The target is a helix-hairpin-helix DNA-binding motif class 1 domain-containing protein from Chloroflexota.

Target sequence: MKNDGIIKVFQDIADLLELKGENPYKIRAYHNVVHAIKHLPVEVEQLVAEDRLKEVPGVGEAITKKLTELVTTGRLNYYEKLKAEFPEGVTALLDIPGVGPRTAMLLVTGLGIKSIDELETVIVGGKLAGLPHVGDKTAENILHHIKAMRSRQGLVSEWQG

Starting binder: MDPLSELFSALARLRRNYDPERVRRLRRLLEAVKRGASVEEFKRLAEENEPDPQMRQALVELYEQARRNPEFKRELLEMAEFVLRRIEAQ

This is the structural model for those sequences.
Amino acid sequence: MKNDGIIKVFQDIADLLELKGENPYKIRAYHNVVHAIKHLPVEVEQLVAEDRLKEVPGVGEAITKKLTELVTTGRLNYYEKLKAEFPEGVTALLDIPGVGPRTAMLLVTGLGIKSIDELETVIVGGKLAGLPHVGDKTAENILHHIKAMRSRQGLVSEWQG
Amino acid sequence: MDPLSELFSALARLRRNYDPERVRRLRRLLEAVKRGASVEEFKRLAEENEPDPQMRQALVELYEQARRNPEFKRELLEMAEFVLRRIEAQ
Repeated sequence: MKNDGIIKVFQDIADLLELKGENPYKIRAYHNVVHAIKHLPVEVEQLVAEDRLKEVPGVGEAITKKLTELVTTGRLNYYEKLKAEFPEGVTALLDIPGVGPRTAMLLVTGLGIKSIDELETVIVGGKLAGLPHVGDKTAENILHHIKAMRSRQGLVSEWQG
Repeated sequence: MDPLSELFSALARLRRNYDPERVRRLRRLLEAVKRGASVEEFKRLAEENEPDPQMRQALVELYEQARRNPEFKRELLEMAEFVLRRIEAQ
């Protein structure tokens, strides 16, 4: 697994723990790992193979175990169990810059929005009104990020009228 | 299932399958949280208003967490109020 995939998993863990109201120090530990990995000159996979995770700031015994499992198996059981505690679609919406864990939860449970495509449709139709902390500028930024993500992935809408 | 997820999944089901009595019962519990009812009073209200034992336990756990953590309480109330108001407007 490449560093970007590891970052996604650990960022999602931090966000989901925030929704649970977990200990802020525990949440910060995951944020610190994400920050450290973003600045690594090499893949975490290489550090695991060379038994060098201890060189990464903020990576203790618990995080080493999680990183090793994720890299060697492609899955992290802790993350899969944590993710399963939340409604389908929450972690997909967290991919969008500007969509935090509370907003993702409200989109799914309050508005029935489970995908990035559904969210784009709702924003374009002006139906995001009333969501806490999501004003017109925030909605515009979210829409911009959705479109940027699609351009980067080479995805093109083939809708014909 | 996490107690927060259990509550909000139930609210999502009520949004899809409106039940005005169930909505009123959940509204009563939400108002008890807002007024700062004791844990003992909240447990009694949950027994009177929530027939599902698993949901009762989830609600009590959420309230206990809310009493220990004012920021969690504020966020819980804001989220629940948003979804419940949309259900009530049907």

Every structure and binding effect described here is a computed prediction, and nothing has been measured.

What happens with D to E at position 2 and R to H at position 15? In the starting binder, our first reference, loop residue D2 sits against the target's like-charged E85, and R15 in helix 1 hydrogen-bonds to the target's T109 backbone.

Prediction: Predicted affinity decreases sharply, and the model cannot place the binder reliably. Glutamate keeps the charge conflict and histidine may fall short of T109, but their effects cannot be separated.

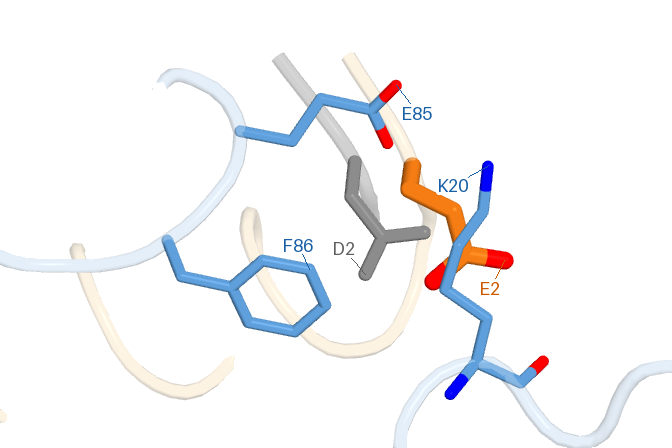
D to E at position 2 near target K20, E85 and F86, with the old side chain gray, the new one orange and target residues blue. These views use one predicted model apiece and draw its polar contacts as dashes; the discussion ignores those that don't recur across predictions.

What does F to H at position 82 do? From helix 5, the binder's F82 rests against target L106, L111, G130, L131 and P132.

Prediction: The variant is a far poorer predicted binder, with no dependable bound structure. A smaller, more polar ring probably suits this greasy patch badly.

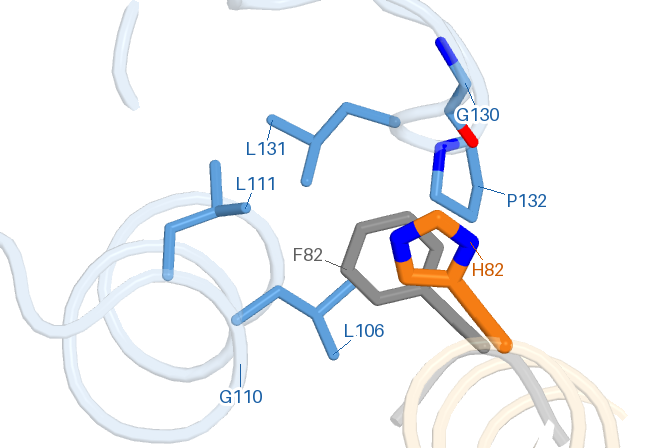
F to H at position 82, overlaid on the reference pose, with target L106, L111, L131 and P132.

How about E to R at position 78 with M to L at position 79? In helix 5, E78 touches target P132 and hydrogen-bonds to H133, while M79 lies against target M105 and L106.

Prediction: By the model, this variant is much less likely to bind, and its placement is uncertain. The reversed charge, the branched leucine or both could be responsible.

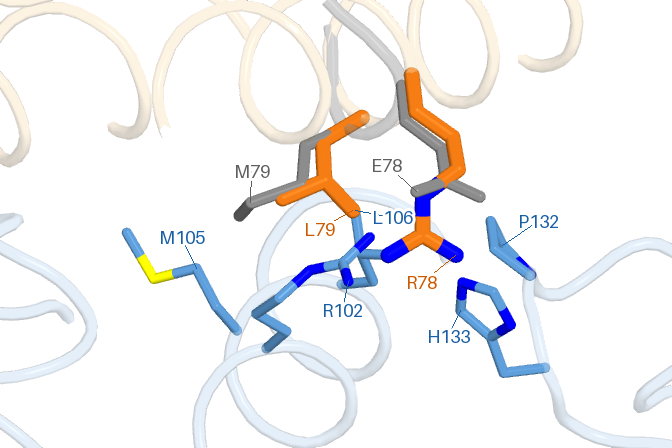
E to R at position 78 and M to L at position 79, overlaid on the reference pose, with target M105, L106, P132 and H133.

What follows from E to A at position 75? The binder's E75, also in helix 5, leans on target R102.

Prediction: A weaker binder is expected, and no clear docking emerges. Alanine likely gives up both reach and a negative charge that complements arginine.

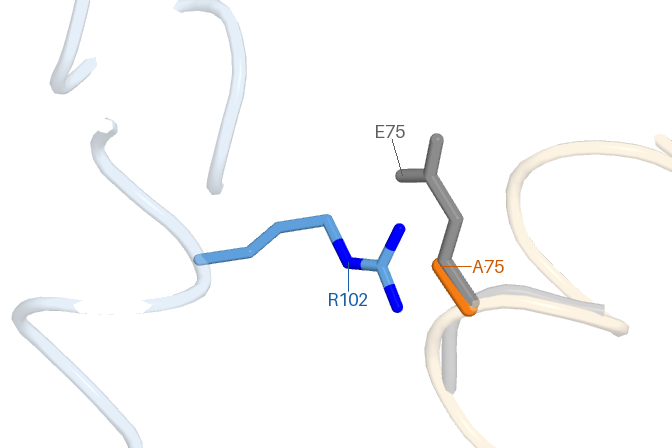
E to A at position 75, overlaid on the reference pose, with target R102.

What if Q to F at position 65 accompanies V to T at position 83? Q65 in helix 4 hydrogen-bonds to the target's K20 backbone, and V83 in helix 5 touches target G110.

Prediction: Predicted affinity decreases greatly, leaving no trustworthy arrangement to inspect. Phenylalanine's side chain cannot make that hydrogen bond, and threonine adds polarity at a close contact, so either may contribute.

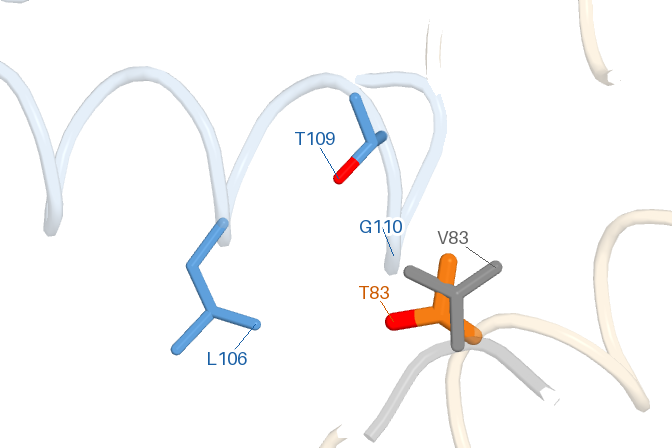
V to T at position 83, with target L106, T109 and G110.

How does R to Y at position 86 fare? Near the end of helix 5, R86 lies against target L111.

Prediction: This is expected to be a much weaker binder, and the model is unsure where it sits. A bulky, rigid ring may fit poorly where flexible arginine can adapt.

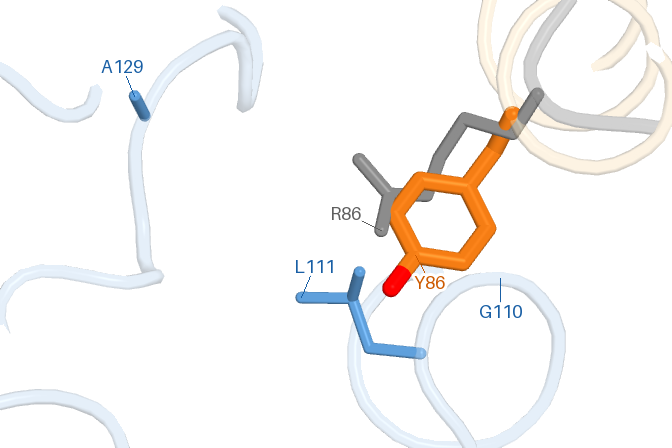
R to Y at position 86, overlaid on the reference pose, with target G110, L111 and A129.

What about E to Q at position 78? This swaps an acid for an amide at the binder's contact with target P132 and H133.

Prediction: The model finds binding far less likely and offers no reliable complex. Since glutamine is nearly the same size, the charge or hydrogen-bonding pattern of glutamate probably matters, which also fits the earlier arginine variant.

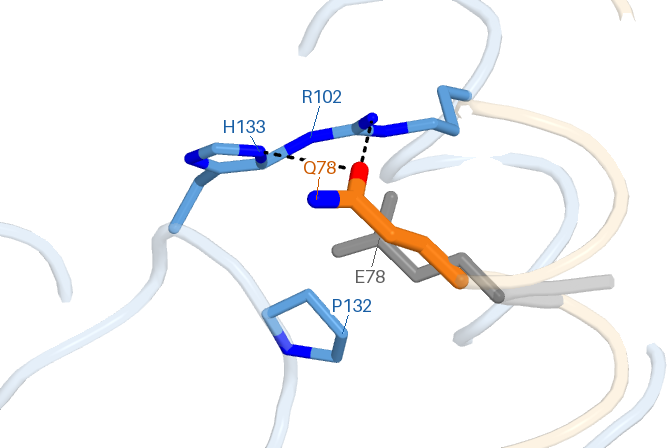
E to Q at position 78, with target R102, P132 and H133.

What comes of F to Y at position 82? This adds a hydroxyl to the binder ring lying among target L106, L111 and G130 to P132.

Prediction: Predicted affinity increases greatly, and the variant becomes the reference. Y82 no longer touches L111 but keeps the other contacts and hydrogen-bonds to the target's A129 backbone. Unlike histidine, tyrosine retains the six-membered ring, apparently covering the nonpolar patch while its tip reaches a polar partner.

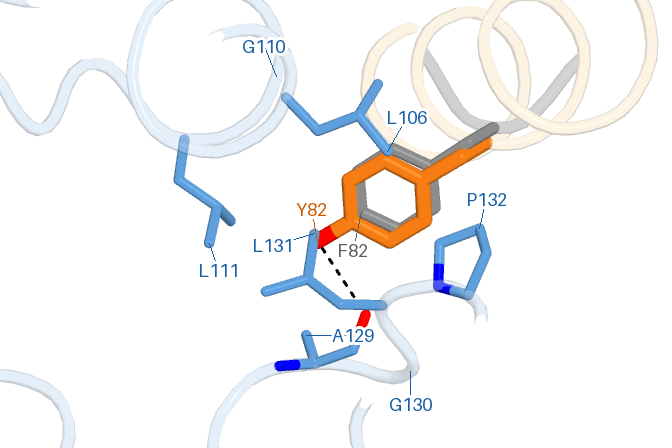
F to Y at position 82, with target L106, L111 and A129 to P132.

And F to Y at position 72? The binder's F72, in helix 5, touches G21 in a target loop.

Prediction: The variant is a better predicted binder, so the reference now carries Y72 and Y82. Y72 rests against target K20 and G21 and hydrogen-bonds to the L19 backbone. The hydroxyl plausibly anchors the ring where the target's helix ends and backbone groups become accessible.

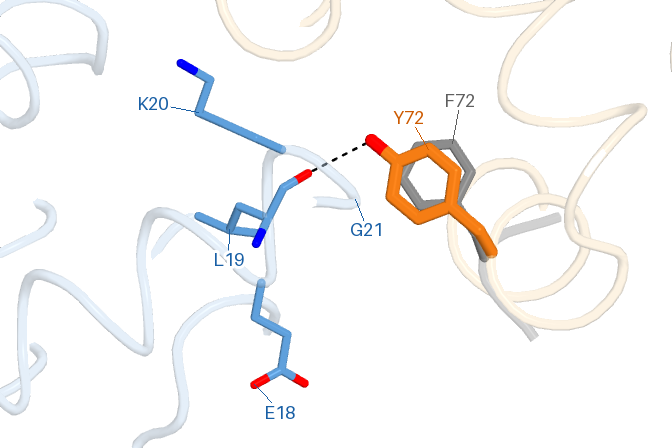
F to Y at position 72, with target E18, L19, K20 and G21.

What is the effect of R to Q at position 86? The binder's arginine here contacts target L111.

Prediction: Predicted affinity is essentially unchanged, and the reference keeps R86. Q86 only grazes target G110 and L111. The arginine contact therefore seems dispensable, suggesting that tyrosine's trouble here came from its own shape.

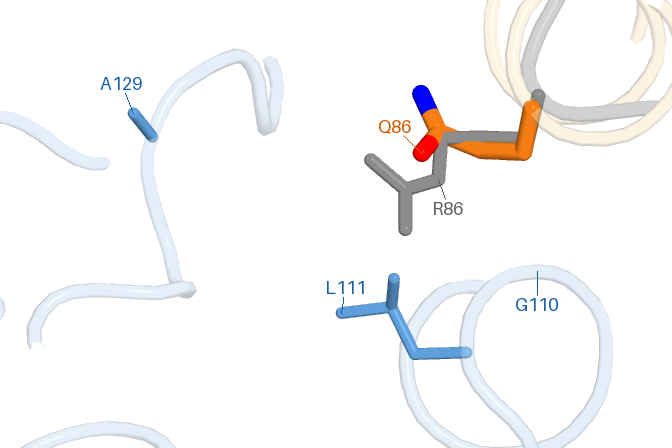
R to Q at position 86, with target G110, L111 and A129.

Where do F to L at position 8 and E to S at position 75 lead? In the reference, F8 of helix 1 meets target M105 and T109, and E75 now forms a salt bridge with target R102.

Prediction: The pair makes a far poorer predicted binder, without a settled position on the target. Serine cannot form the salt bridge and leucine offers less surface, so both are plausible causes.

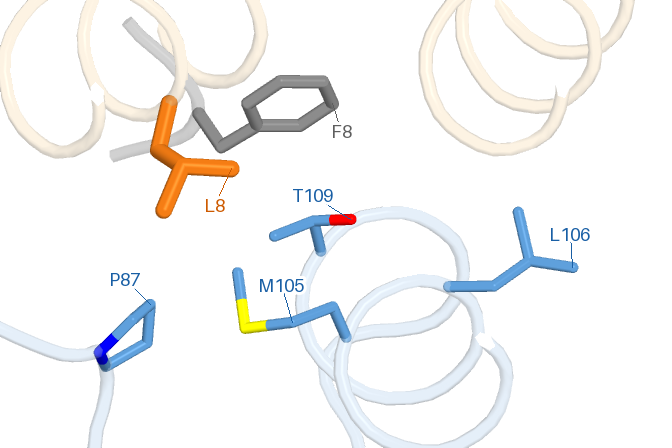
F to L at position 8, with target P87, M105, L106 and T109.

What about Y to L at position 72 with E to D at position 75? The binder's Y72 engages target L19 to G21, while E75 pairs with target R102.

Prediction: Binding is much less likely, by the model, and the bound geometry is doubtful. Leucine lacks the ring and hydroxyl, and aspartate keeps the charge but may be too short. Neither is tested alone.

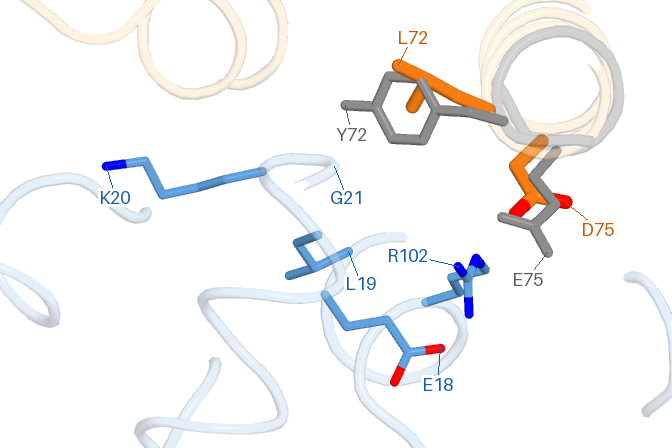
Y to L at position 72 and E to D at position 75, overlaid on the reference pose, with target E18 to G21 and R102.

How do D to S at position 2 and L to M at position 4 play out? The binder's D2 touches target K20 and the like-charged E85, and L4 in helix 1 now meets target M105.

Prediction: The variant is expected to be a stronger binder, and both substitutions join the reference. S2 stays against K20 and hydrogen-bonds to E85 through its own backbone, while M4 spans target L19 and M105. Elsewhere, binder Q65 and Y72 gain hydrogen bonds to the target backbone at G21 and K20 respectively, Y72 settles against L19, and binder S5 loses touch with target F86. Relief of charge repulsion and methionine's longer reach may both help, though neither can be credited alone.

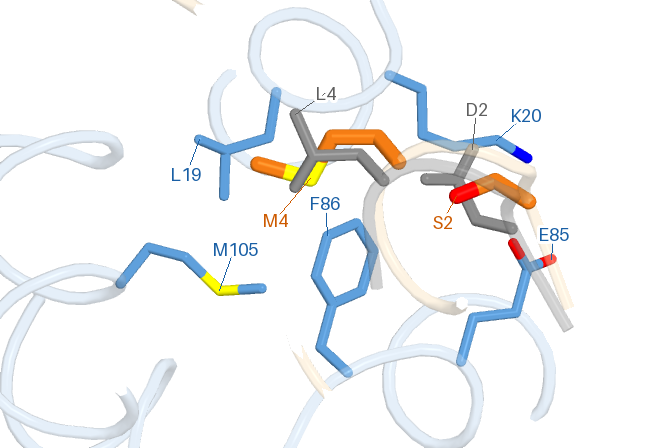
D to S at position 2 and L to M at position 4, with target L19, K20, E85, F86 and M105.

What results from R to M at position 15 and M to H at position 79? The binder's R15 hydrogen-bonds to the target's T109 backbone and touches G110, while M79 lies against target R102, M105 and L106.

Prediction: There is a large decrease in predicted affinity, and no convincing complex. Methionine cannot replace arginine's hydrogen bond, and histidine brings a polar ring to a mostly nonpolar surface. Either could account for it.

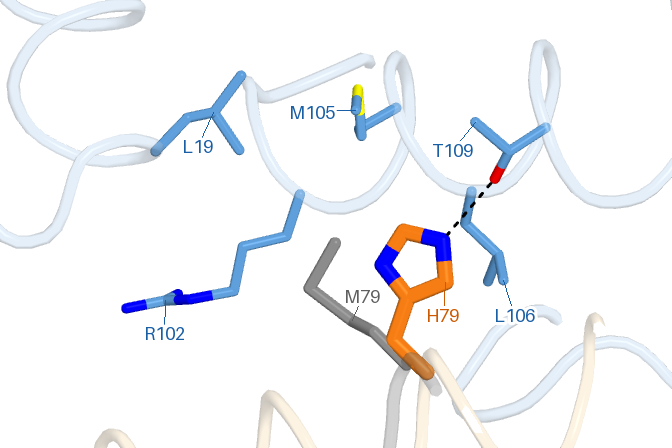
M to H at position 79, with target L19, R102, M105, L106 and T109.

What happens with E to V at position 75 and V to I at position 83? E75 holds the salt bridge to target R102, and V83 sits against target T109 and G110.

Prediction: A much weaker binder is expected. V75 still touches R102, but without the charge pairing. I83 adds target L106 to its contacts, while binder E78 and M79 lose their packing against H133 and M105 respectively. The missing salt bridge is a likely cause, given the alanine variant, but isoleucine may also disturb the fit.

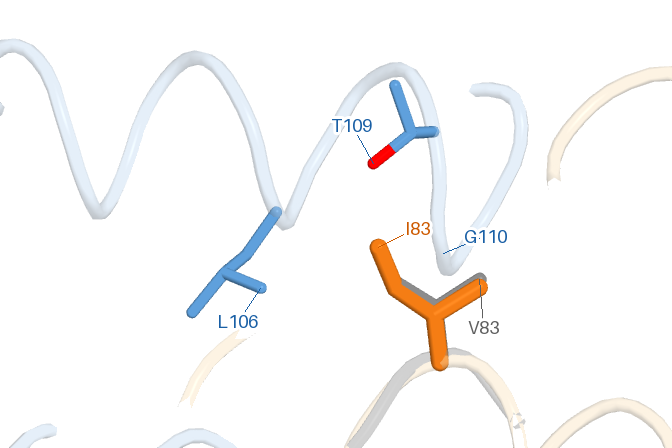
V to I at position 83, with target L106, T109 and G110.

How does S to G at position 5 combine with M to L at position 79? S5 in helix 1 hydrogen-bonds to the target's E85 backbone, and M79 contacts target R102, M105 and L106.

Prediction: This variant is a much poorer predicted binder. G5 scarcely reaches E85, and L79 keeps M105 and L106 but loses R102. Binder Y82 and R86 gain contact with target G110, while binder A12, R15 and Y72 lose packing against T109, G110 and L19 respectively. Glycine may loosen helix 1 and leucine may shift helix 5, but their shares are unknown.

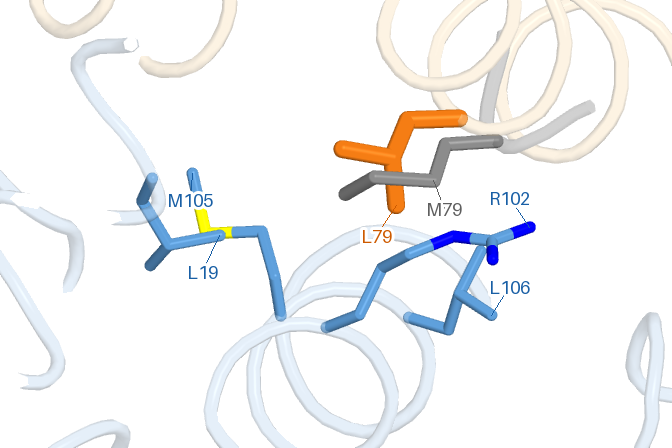
M to L at position 79, with target L19, R102, M105 and L106.

The best design overall carries D to S at position 2, L to M at position 4, and F to Y at positions 72 and 82. It is a far better predicted binder than the start, with a confidently modelled interface.

Final binder: MSPMSELFSALARLRRNYDPERVRRLRRLLEAVKRGASVEEFKRLAEENEPDPQMRQALVELYEQARRNPEYKRELLEMAEYVLRRIEAQ

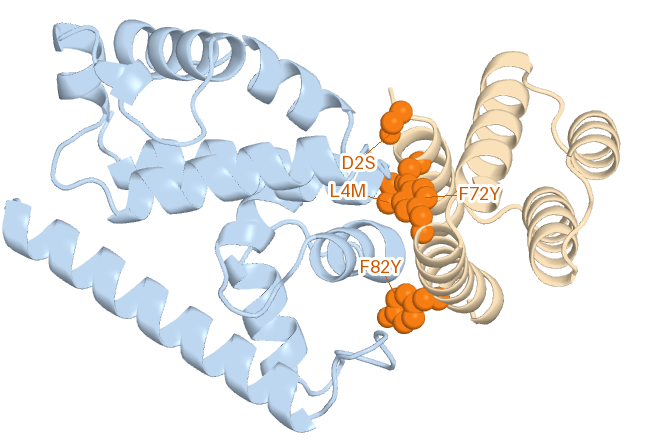
The final complex, with the target pale blue, the binder pale orange and side chains that differ from the start as orange spheres.

For this target, the predictions favor an interface carried mainly by the binder's helix 5. Tyrosines at 82 and 72 combine ring packing with hydrogen bonds to the target backbone, and glutamates at 75 and 78 suit target R102 and H133. Each of these has support from a single substitution. Paired substitutions argue more tentatively for a small, neutral residue at 2 near target E85, flexible methionines at 4 and 79, and keeping the binder's S5, F8, R15, Q65 and V83. Position 86 accepts arginine or glutamine. The predictions advise against tyrosine there, histidine at 82, and removing the acid at 75 or 78.